# Substitutions in a minibinder against a Priestia megaterium terminase domain

The binder covered an exposed β-strand of the target, a hydrophobic patch on the neighbouring helices, and lysine-bearing loops at either end of the strand. The target was a terminase large subunit domain-containing protein from Priestia megaterium.

Target sequence: MSNKSVQYAKAVIYGDIVAPKQVQQACINFLHEYYWLQDQPNYPYKWSNDIETLVDGIIMNLNFARGAKSAQPMFPNLALFQWFLIQNIFCWVYKEFPTKRKIREVVFTVARKNAKSVLACIIHIIGFFLDEENQTHYIGSNTKQQATIIFDELVSIIKSSPNMQPFFNIKKTYVEFTPKNCKIVALG

Starting 63-residue minibinder: MTLEEAQELADRFGIELFPFPDDDDDDDDDSFFILRPDRPDDDEERREAFRKVVKFARDEAAR

Folding the sequences together gives this model.
Amino acid sequence: MSNKSVQYAKAVIYGDIVAPKQVQQACINFLHEYYWLQDQPNYPYKWSNDIETLVDGIIMNLNFARGAKSAQPMFPNLALFQWFLIQNIFCWVYKEFPTKRKIREVVFTVARKNAKSVLACIIHIIGFFLDEENQTHYIGSNTKQQATIIFDELVSIIKSSPNMQPFFNIKKTYVEFTPKNCKIVALG
Amino acid sequence: MTLEEAQELADRFGIELFPFPDDDDDDDDDSFFILRPDRPDDDEERREAFRKVVKFARDEAAR
Repeated sequence: MSNKSVQYAKAVIYGDIVAPKQVQQACINFLHEYYWLQDQPNYPYKWSNDIETLVDGIIMNLNFARGAKSAQPMFPNLALFQWFLIQNIFCWVYKEFPTKRKIREVVFTVARKNAKSVLACIIHIIGFFLDEENQTHYIGSNTKQQATIIFDELVSIIKSSPNMQPFFNIKKTYVEFTPKNCKIVALG
Repeated sequence: MTLEEAQELADRFGIELFPFPDDDDDDDDDSFFILRPDRPDDDEERREAFRKVVKFARDEAAR
């Protein structure tokens, strides 16, 4: 059974989903990496089925906080592209050190869409479960308004997600992920 | 810098740059994702290239 990243990439390449050519190229590159490169002896990365399963489990416990799907679970309602991005950020690891991820930095620039703040929140939440202990996450953007929007969305998602609430302490200016003594701070 | 120039720079330094595939009706959405895969030779020149690609994406989002 193919994972959601494979489903998305095939749909784009076969023309079932319209996407910009840069995304089409990313899909081609992903399929080449997933089906061929990772099996080459000198290729340093592999797809982690263990992390894929953990990411699934995290998203199964997240609900939307606002909008048309408020209080509905995210797992059946995320778009295939959102899955493609999330899985490709987290699921590639070093073969020699499977606790170390291939992707070291993620930058997500948004013009003005609340749907994209939800995606940023999901990525931060997964990061808390997968990252090292005692880490601090910062929400920063070109504007203080954008940082506040993302922070407020994060708080709302946690409050809407009963199975996630025990993992977080929500404070006025930061959210703490208690199992690993990590926090996320809105700047400004 | 143009999108083509930013893509060439990203490709040269193994940086992934792509626009958000917009399923919505919003056709003025200039959102980008930039991913920096790890590399053994992640030197200052590559870090500078990453900053330039991020700057391009931020400038496009601000339009």

In the starting design, binder residues 32–37 formed a strand that paired with target residues 104–109, and a binder helix lay across the pair. All structures and effects came from computation, and none was measured experimentally. Every substitution was in the binder, and each mutant was built from and compared with the incumbent, the best design up to that point.

## 1. p.Phe50Val/p.Ala61Leu

This mutant ranked far worse than the starting design and gave no reliable complex. Binder Phe50 had rested on target Glu105 and Val107, while Ala61 had only grazed target residues 109–111. Valine may have left a gap, or leucine may have crowded the helix end.

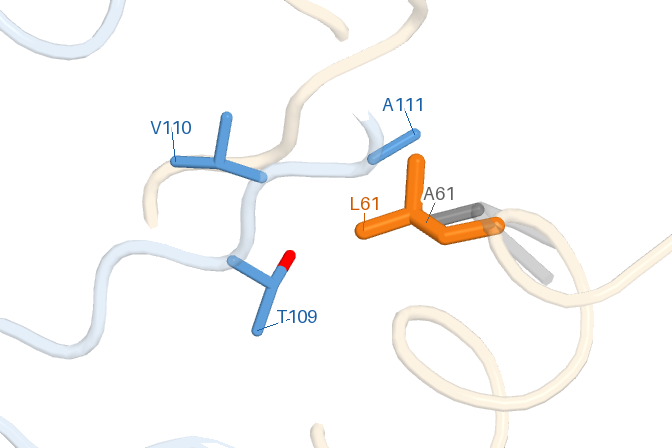
p.Ala61Leu beside target Thr109, Val110 and Ala111, with the old side chain gray, the new one orange and target residues blue. Only one of the repeated predictions is pictured each time, with dashes for its possible hydrogen bonds; the text counts only contacts that most of the models share.

## 2. p.Leu35Ala/p.Ala57Tyr

These substitutions were predicted to impair binding severely, and no dependable binding mode emerged. Binder Leu35 had nestled among target Ile89, Ile103 and Val106, and Ala57 had sat against target Thr109. Lost hydrophobic contact and an oversized tyrosine were both plausible contributors.

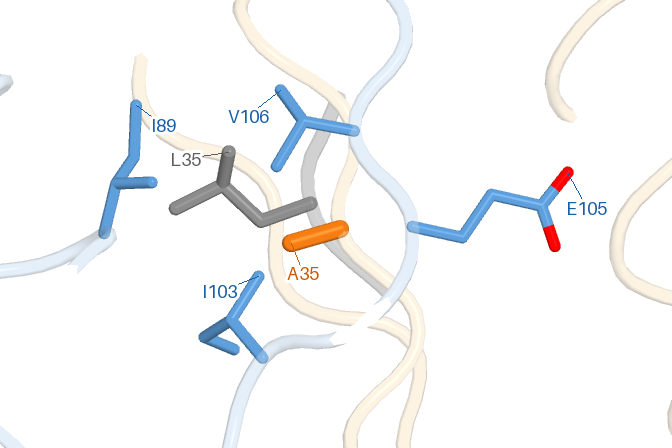
p.Leu35Ala with target Ile89, Ile103, Glu105 and Val106.

## 3. p.Leu35Tyr/p.Val54Trp

The mutant ranked far below the incumbent and could not be placed reliably. Aromatic rings replaced binder Leu35, in its aliphatic pocket, and Val54, which had touched target Val107. Either ring may have been too large.

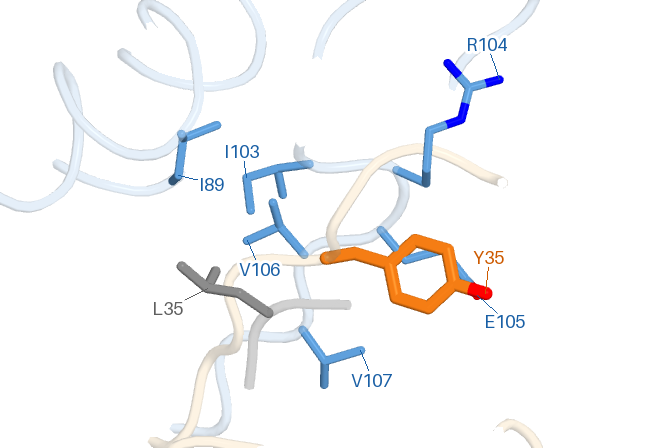
p.Leu35Tyr, laid onto the earlier design's pose, near target Ile89, Ile103 and Val106.

## 4. p.Phe13Met/p.Phe18Tyr/p.Phe20Pro/p.Phe32Gly

Predicted binding was greatly impaired, with no trustworthy complex. Binder Phe18 had contacted target Gln22, Val23 and Leu85, and Phe20 had covered target Phe81, Phe108, Lys116 and Leu119. Phe32 had hydrogen-bonded through its backbone to target Thr109, and Phe13 had made no stable contact. Glycine may have loosened the pairing strand, although no substitution was isolated.

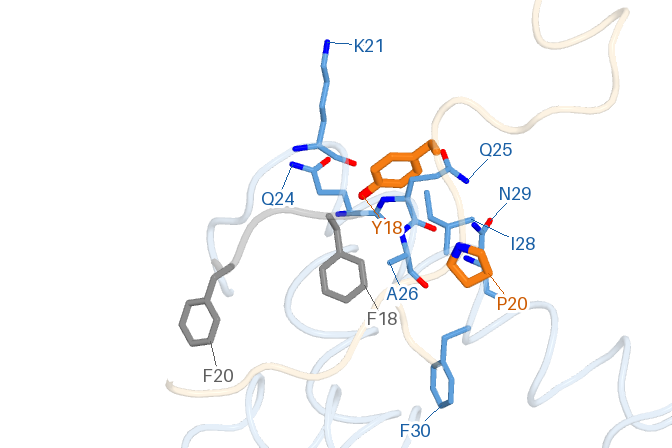
p.Phe18Tyr/p.Phe20Pro, laid onto the earlier design's pose, with target Lys21, Gln25, Ala26 and Asn29.

## 5. p.Arg36Asn/p.Pro37Gln

This pair ranked much worse. Binder Asn36 kept the backbone pairing with target Arg104 and Glu105, but a hydrogen bond replaced arginine's packing and salt bridge with Glu105. Gln37 retained proline's contact with target Lys102 but not with Ile103. Binder Asp38 lost its bond to target Tyr45 and its packing on Tyr94, suggesting that proline had helped position the following loop.

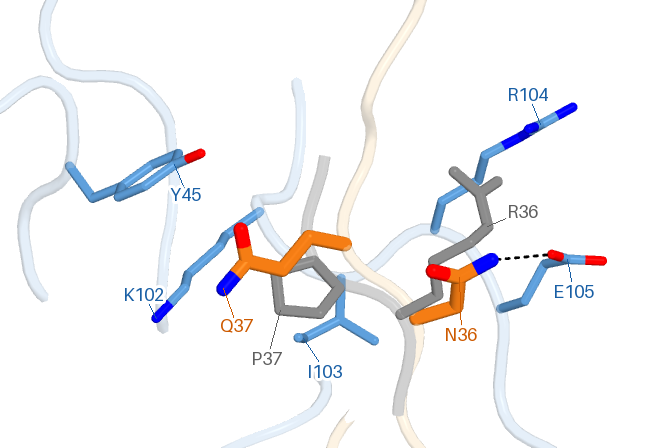
p.Arg36Asn/p.Pro37Gln with target Tyr45, Lys102, Ile103, Arg104 and Glu105.

## 6. p.Phe20Trp/p.Pro21Trp/p.Ser31Asp/p.Val54Leu

The combination was predicted to impair binding sharply. Binder Trp20 and Leu54 kept their predecessors' partners, Trp21 additionally reached target Tyr8, Ala19 and Pro20, and Asp31 formed a salt bridge with target Lys116. However, binder Phe50 left target Val107 and Ala57 left target Thr109. The added bulk may have displaced the binder helix.

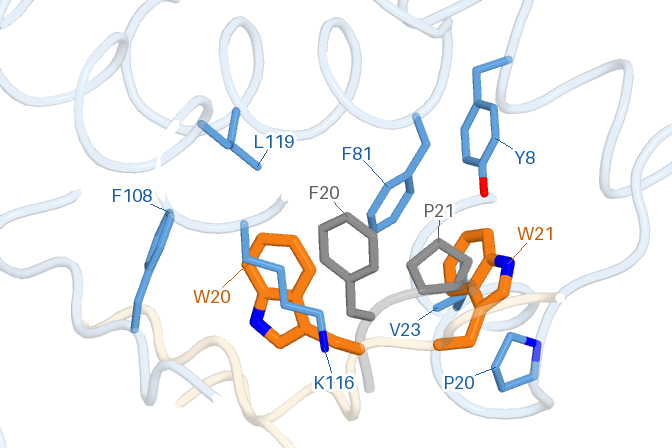
p.Phe20Trp/p.Pro21Trp with target Tyr8, Pro20, Val23, Phe81, Phe108 and Leu119.

## 7. p.Asp26Asn/p.Arg47Pro

The mutant ranked worse. Neutralising binder Asp26 removed its salt bridge with target Lys113, and the bridge from binder Asp29 to target Lys116 also disappeared. Position 47 made no stable target contact before or after, though proline could have disturbed its helix.

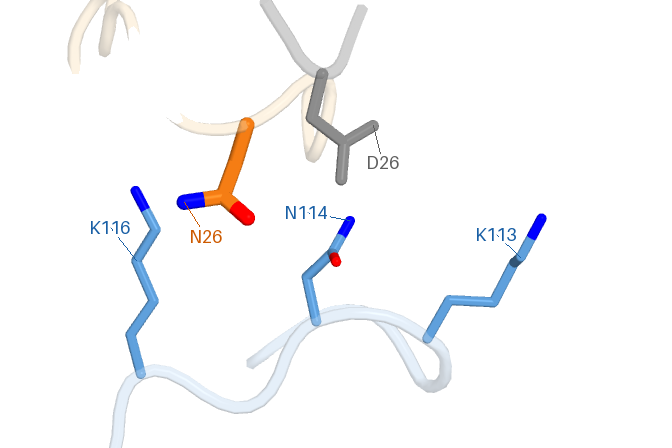
p.Asp26Asn near target Lys113, Asn114 and Lys116.

## 8. p.Glu16Asp/p.Arg47Phe

Binding was predicted to be impaired. The shorter binder Asp16 lost glutamate's marginal contact with target Lys102 and Ile103, Phe47 found no stable partner, and binder Ala57 slipped off target Thr109. These small changes did not clearly explain the result.

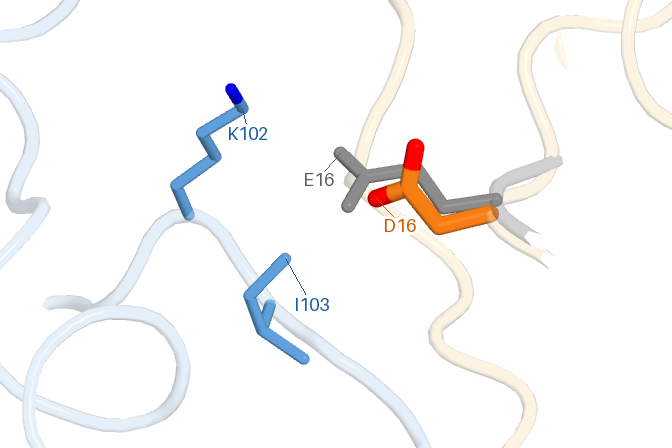
p.Glu16Asp near target Lys102 and Ile103.

## 9. p.Phe32Asp/p.Phe33Tyr

This mutant ranked far worse, and its docking was unresolved. Binder Phe33 had lain among target Phe81, Leu85, Phe108 and Leu119, where a tyrosine hydroxyl would probably be costly to bury. Aspartate, a poor strand former, may also have undermined the pairing of position 32 with target Thr109.

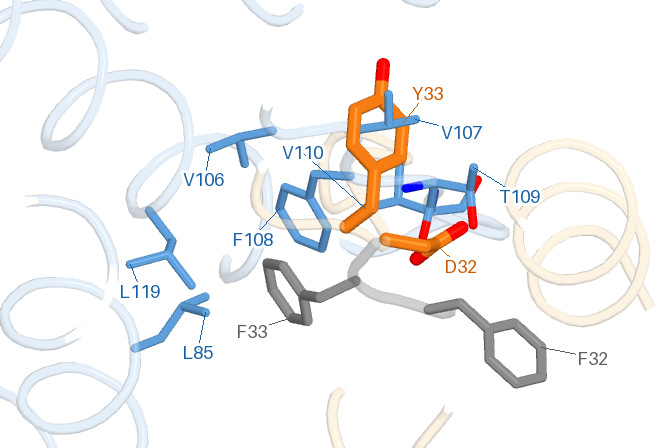
p.Phe32Asp/p.Phe33Tyr, laid onto the earlier design's pose, with target Leu85, Phe108, Thr109 and Leu119.

## 10. p.Phe33Leu/p.Arg36Tyr

The pair was predicted to improve binding, and the mutant became the incumbent. Binder Leu33 kept contact with target Leu85 and Phe108 but gave up Phe81 and Leu119. Tyr36 preserved the backbone pairing and lay against target Arg104 and Glu105. The salt bridges from position 36 to Glu105 and from binder Asp29 to target Lys116 were lost, so neither appeared essential. Tyrosine suits β-strands and can cover long charged side chains, but its contribution could not be separated from leucine's.

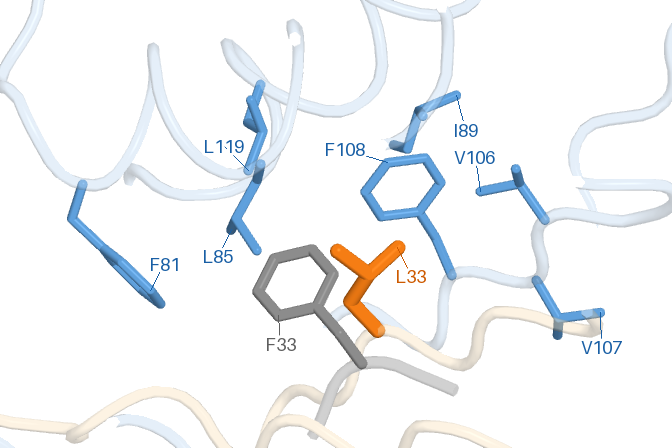
p.Phe33Leu with target Phe81, Leu85, Ile89, Phe108 and Leu119.

## 11. p.Ser31Asp/p.Leu35Ala

The mutant ranked worse than the new incumbent. Binder Asp31 kept serine's bond to the target Ala111 backbone and added a salt bridge with Lys116. Ala35 touched only target Ile103, losing Ile89 and Val106, and the underfilled pocket may have outweighed the added charge pair. A complex was still modelled, so p.Leu35Ala did not invariably prevent docking.

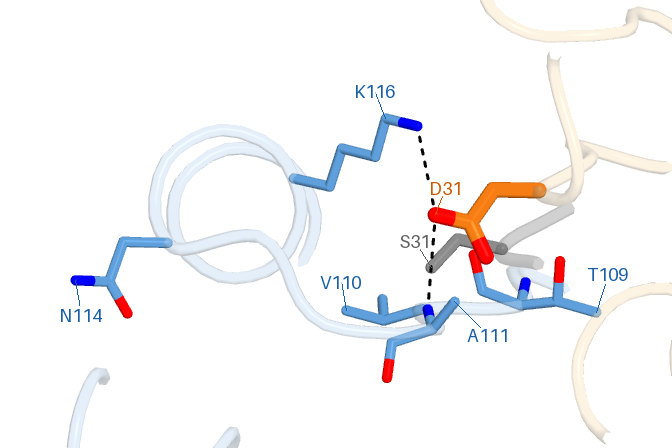
p.Ser31Asp with target Thr109, Val110, Ala111 and Lys116.

## 12. p.Leu33Met/p.Pro37Tyr

These substitutions ranked far worse. Binder Met33 extended leucine's contacts to target Ile89 and Val106, and Tyr37 remained against target Lys102 and Ile103. Packing was lost between binder Tyr36 and target Glu105, binder Asp38 and target Tyr94, and binder Phe50 and target Val107. As in mutant 5, removing proline may have unsettled the strand end.

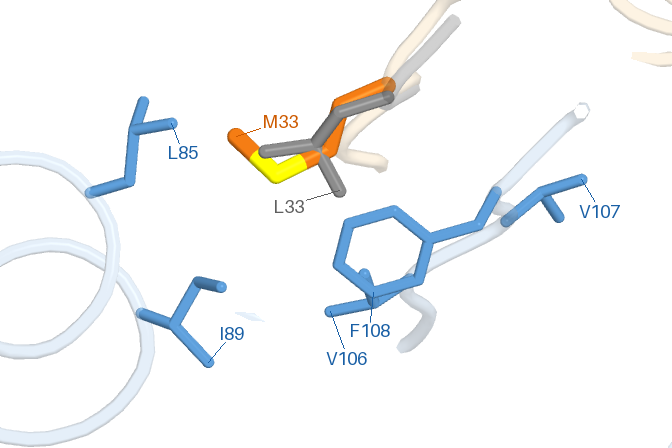
p.Leu33Met with target Leu85, Ile89, Val106 and Phe108.

## 13. p.Asp24Ser/p.Leu33Met/p.Asp38Thr/p.Arg39Leu

The set was predicted to impair binding greatly. Binder Met33 again reached further, and Thr38 kept aspartate's contacts with target Tyr45, Tyr94, Lys102 and Arg104, adding a bond to the Lys102 backbone. Position 24 remained unengaged, and position 39 still only brushed target Tyr45. The contacts did not explain the decline, although losing negative charge near target Lys100 and Arg104 may have mattered.

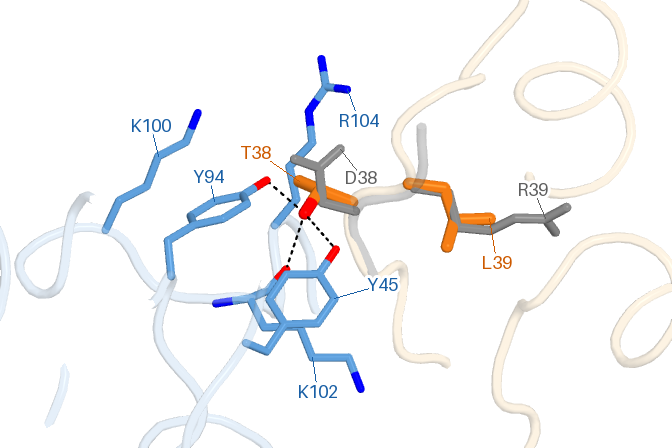
p.Asp38Thr/p.Arg39Leu with target Tyr45, Tyr94, Lys100, Lys102 and Arg104.

## 14. p.Arg47Lys/p.Ala61Lys

The double lysine mutant ranked worse. In the incumbent, binder Arg47 had formed a salt bridge with target Glu105 despite lying near the like-charged Arg104, whereas Lys47 made no stable contact. Lys61 spread from target Thr109 onto Val110 and Ala111, while binder Ala62 lost target Asn142. The missing bridge or crowding at the helix end could have been responsible.

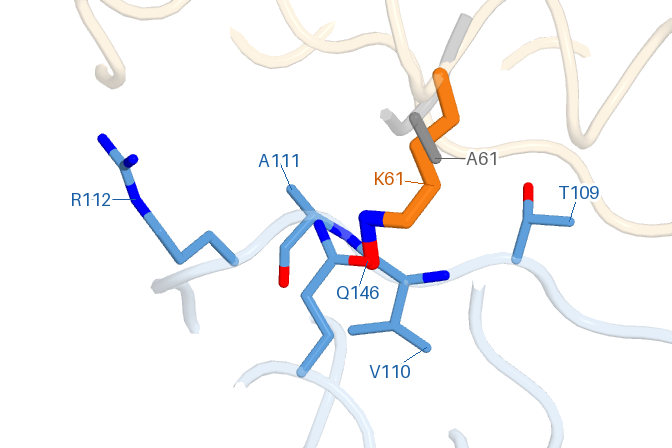
p.Ala61Lys with target Thr109, Val110, Ala111, Arg112 and Gln146.

## 15. p.Phe20Leu/p.Asp30Gln/p.Ser31Asn/p.Ala61Ser

This mutant ranked better and replaced the incumbent. Binder Leu20 contacted target Phe81 and Phe108, whereas the incumbent's phenylalanine had touched only Leu119. Ser61 added a hydrogen bond to target Thr109 and packed against Val110. Asn31 kept the bond to the target Ala111 backbone, Gln30 remained peripheral, and binder Phe50 lost target Val107. The repacked leucine and the small polar serine were plausible contributors, but neither was tested alone.

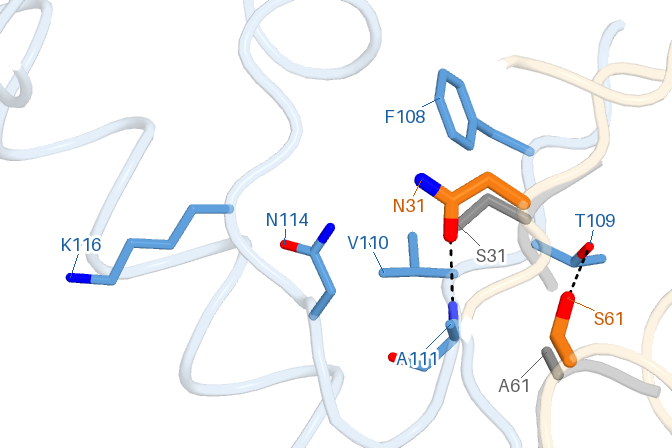
p.Ser31Asn/p.Ala61Ser with target Thr109, Val110, Ala111 and Asn114.

## Final design and what the predictions favored

Mutant 15 was the best overall, carrying p.Phe20Leu/p.Asp30Gln/p.Ser31Asn/p.Phe33Leu/p.Arg36Tyr/p.Ala61Ser. It ranked better than the start, and its complex was predicted with confidence.

Final sequence: MTLEEAQELADRFGIELFPLPDDDDDDDDQNFLILYPDRPDDDEERREAFRKVVKFARDESAR

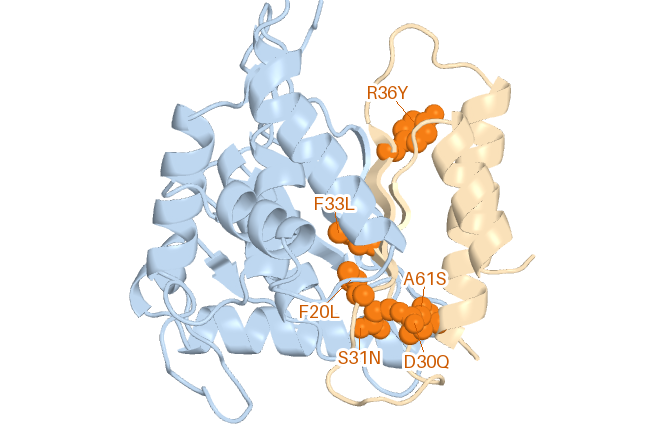
The final complex, with the target pale blue, the binder pale orange and side chains that differ from the start as orange spheres.

Because substitutions always came in groups, the preferences at individual positions were inferences. The predictions favored a binder strand paired with target residues 104–109, with Phe32 retained, tyrosine at 36 over target Arg104 and Glu105, and proline at 37. Leucines at binder positions 20, 33 and 35 suited the hydrophobic surface formed by target Phe81, Leu85, Ile89, Ile103, Val106 and Phe108. Binder Asp38 and Arg47 supplied complementary charges for target Lys100 and Arg104, and for Glu105, respectively. On the binder helix, the favored design kept Phe50 and placed compact Val54, Ala57 and Ser61 against target Val107 and Thr109.

The predictions disfavored mutants that enlarged those compact helix residues, replaced Leu35, Pro37 or Arg47, put glycine or aspartate at 32, or put tyrosine or methionine at 33. Extra contacts or an added salt bridge did not by themselves signal better predicted binding.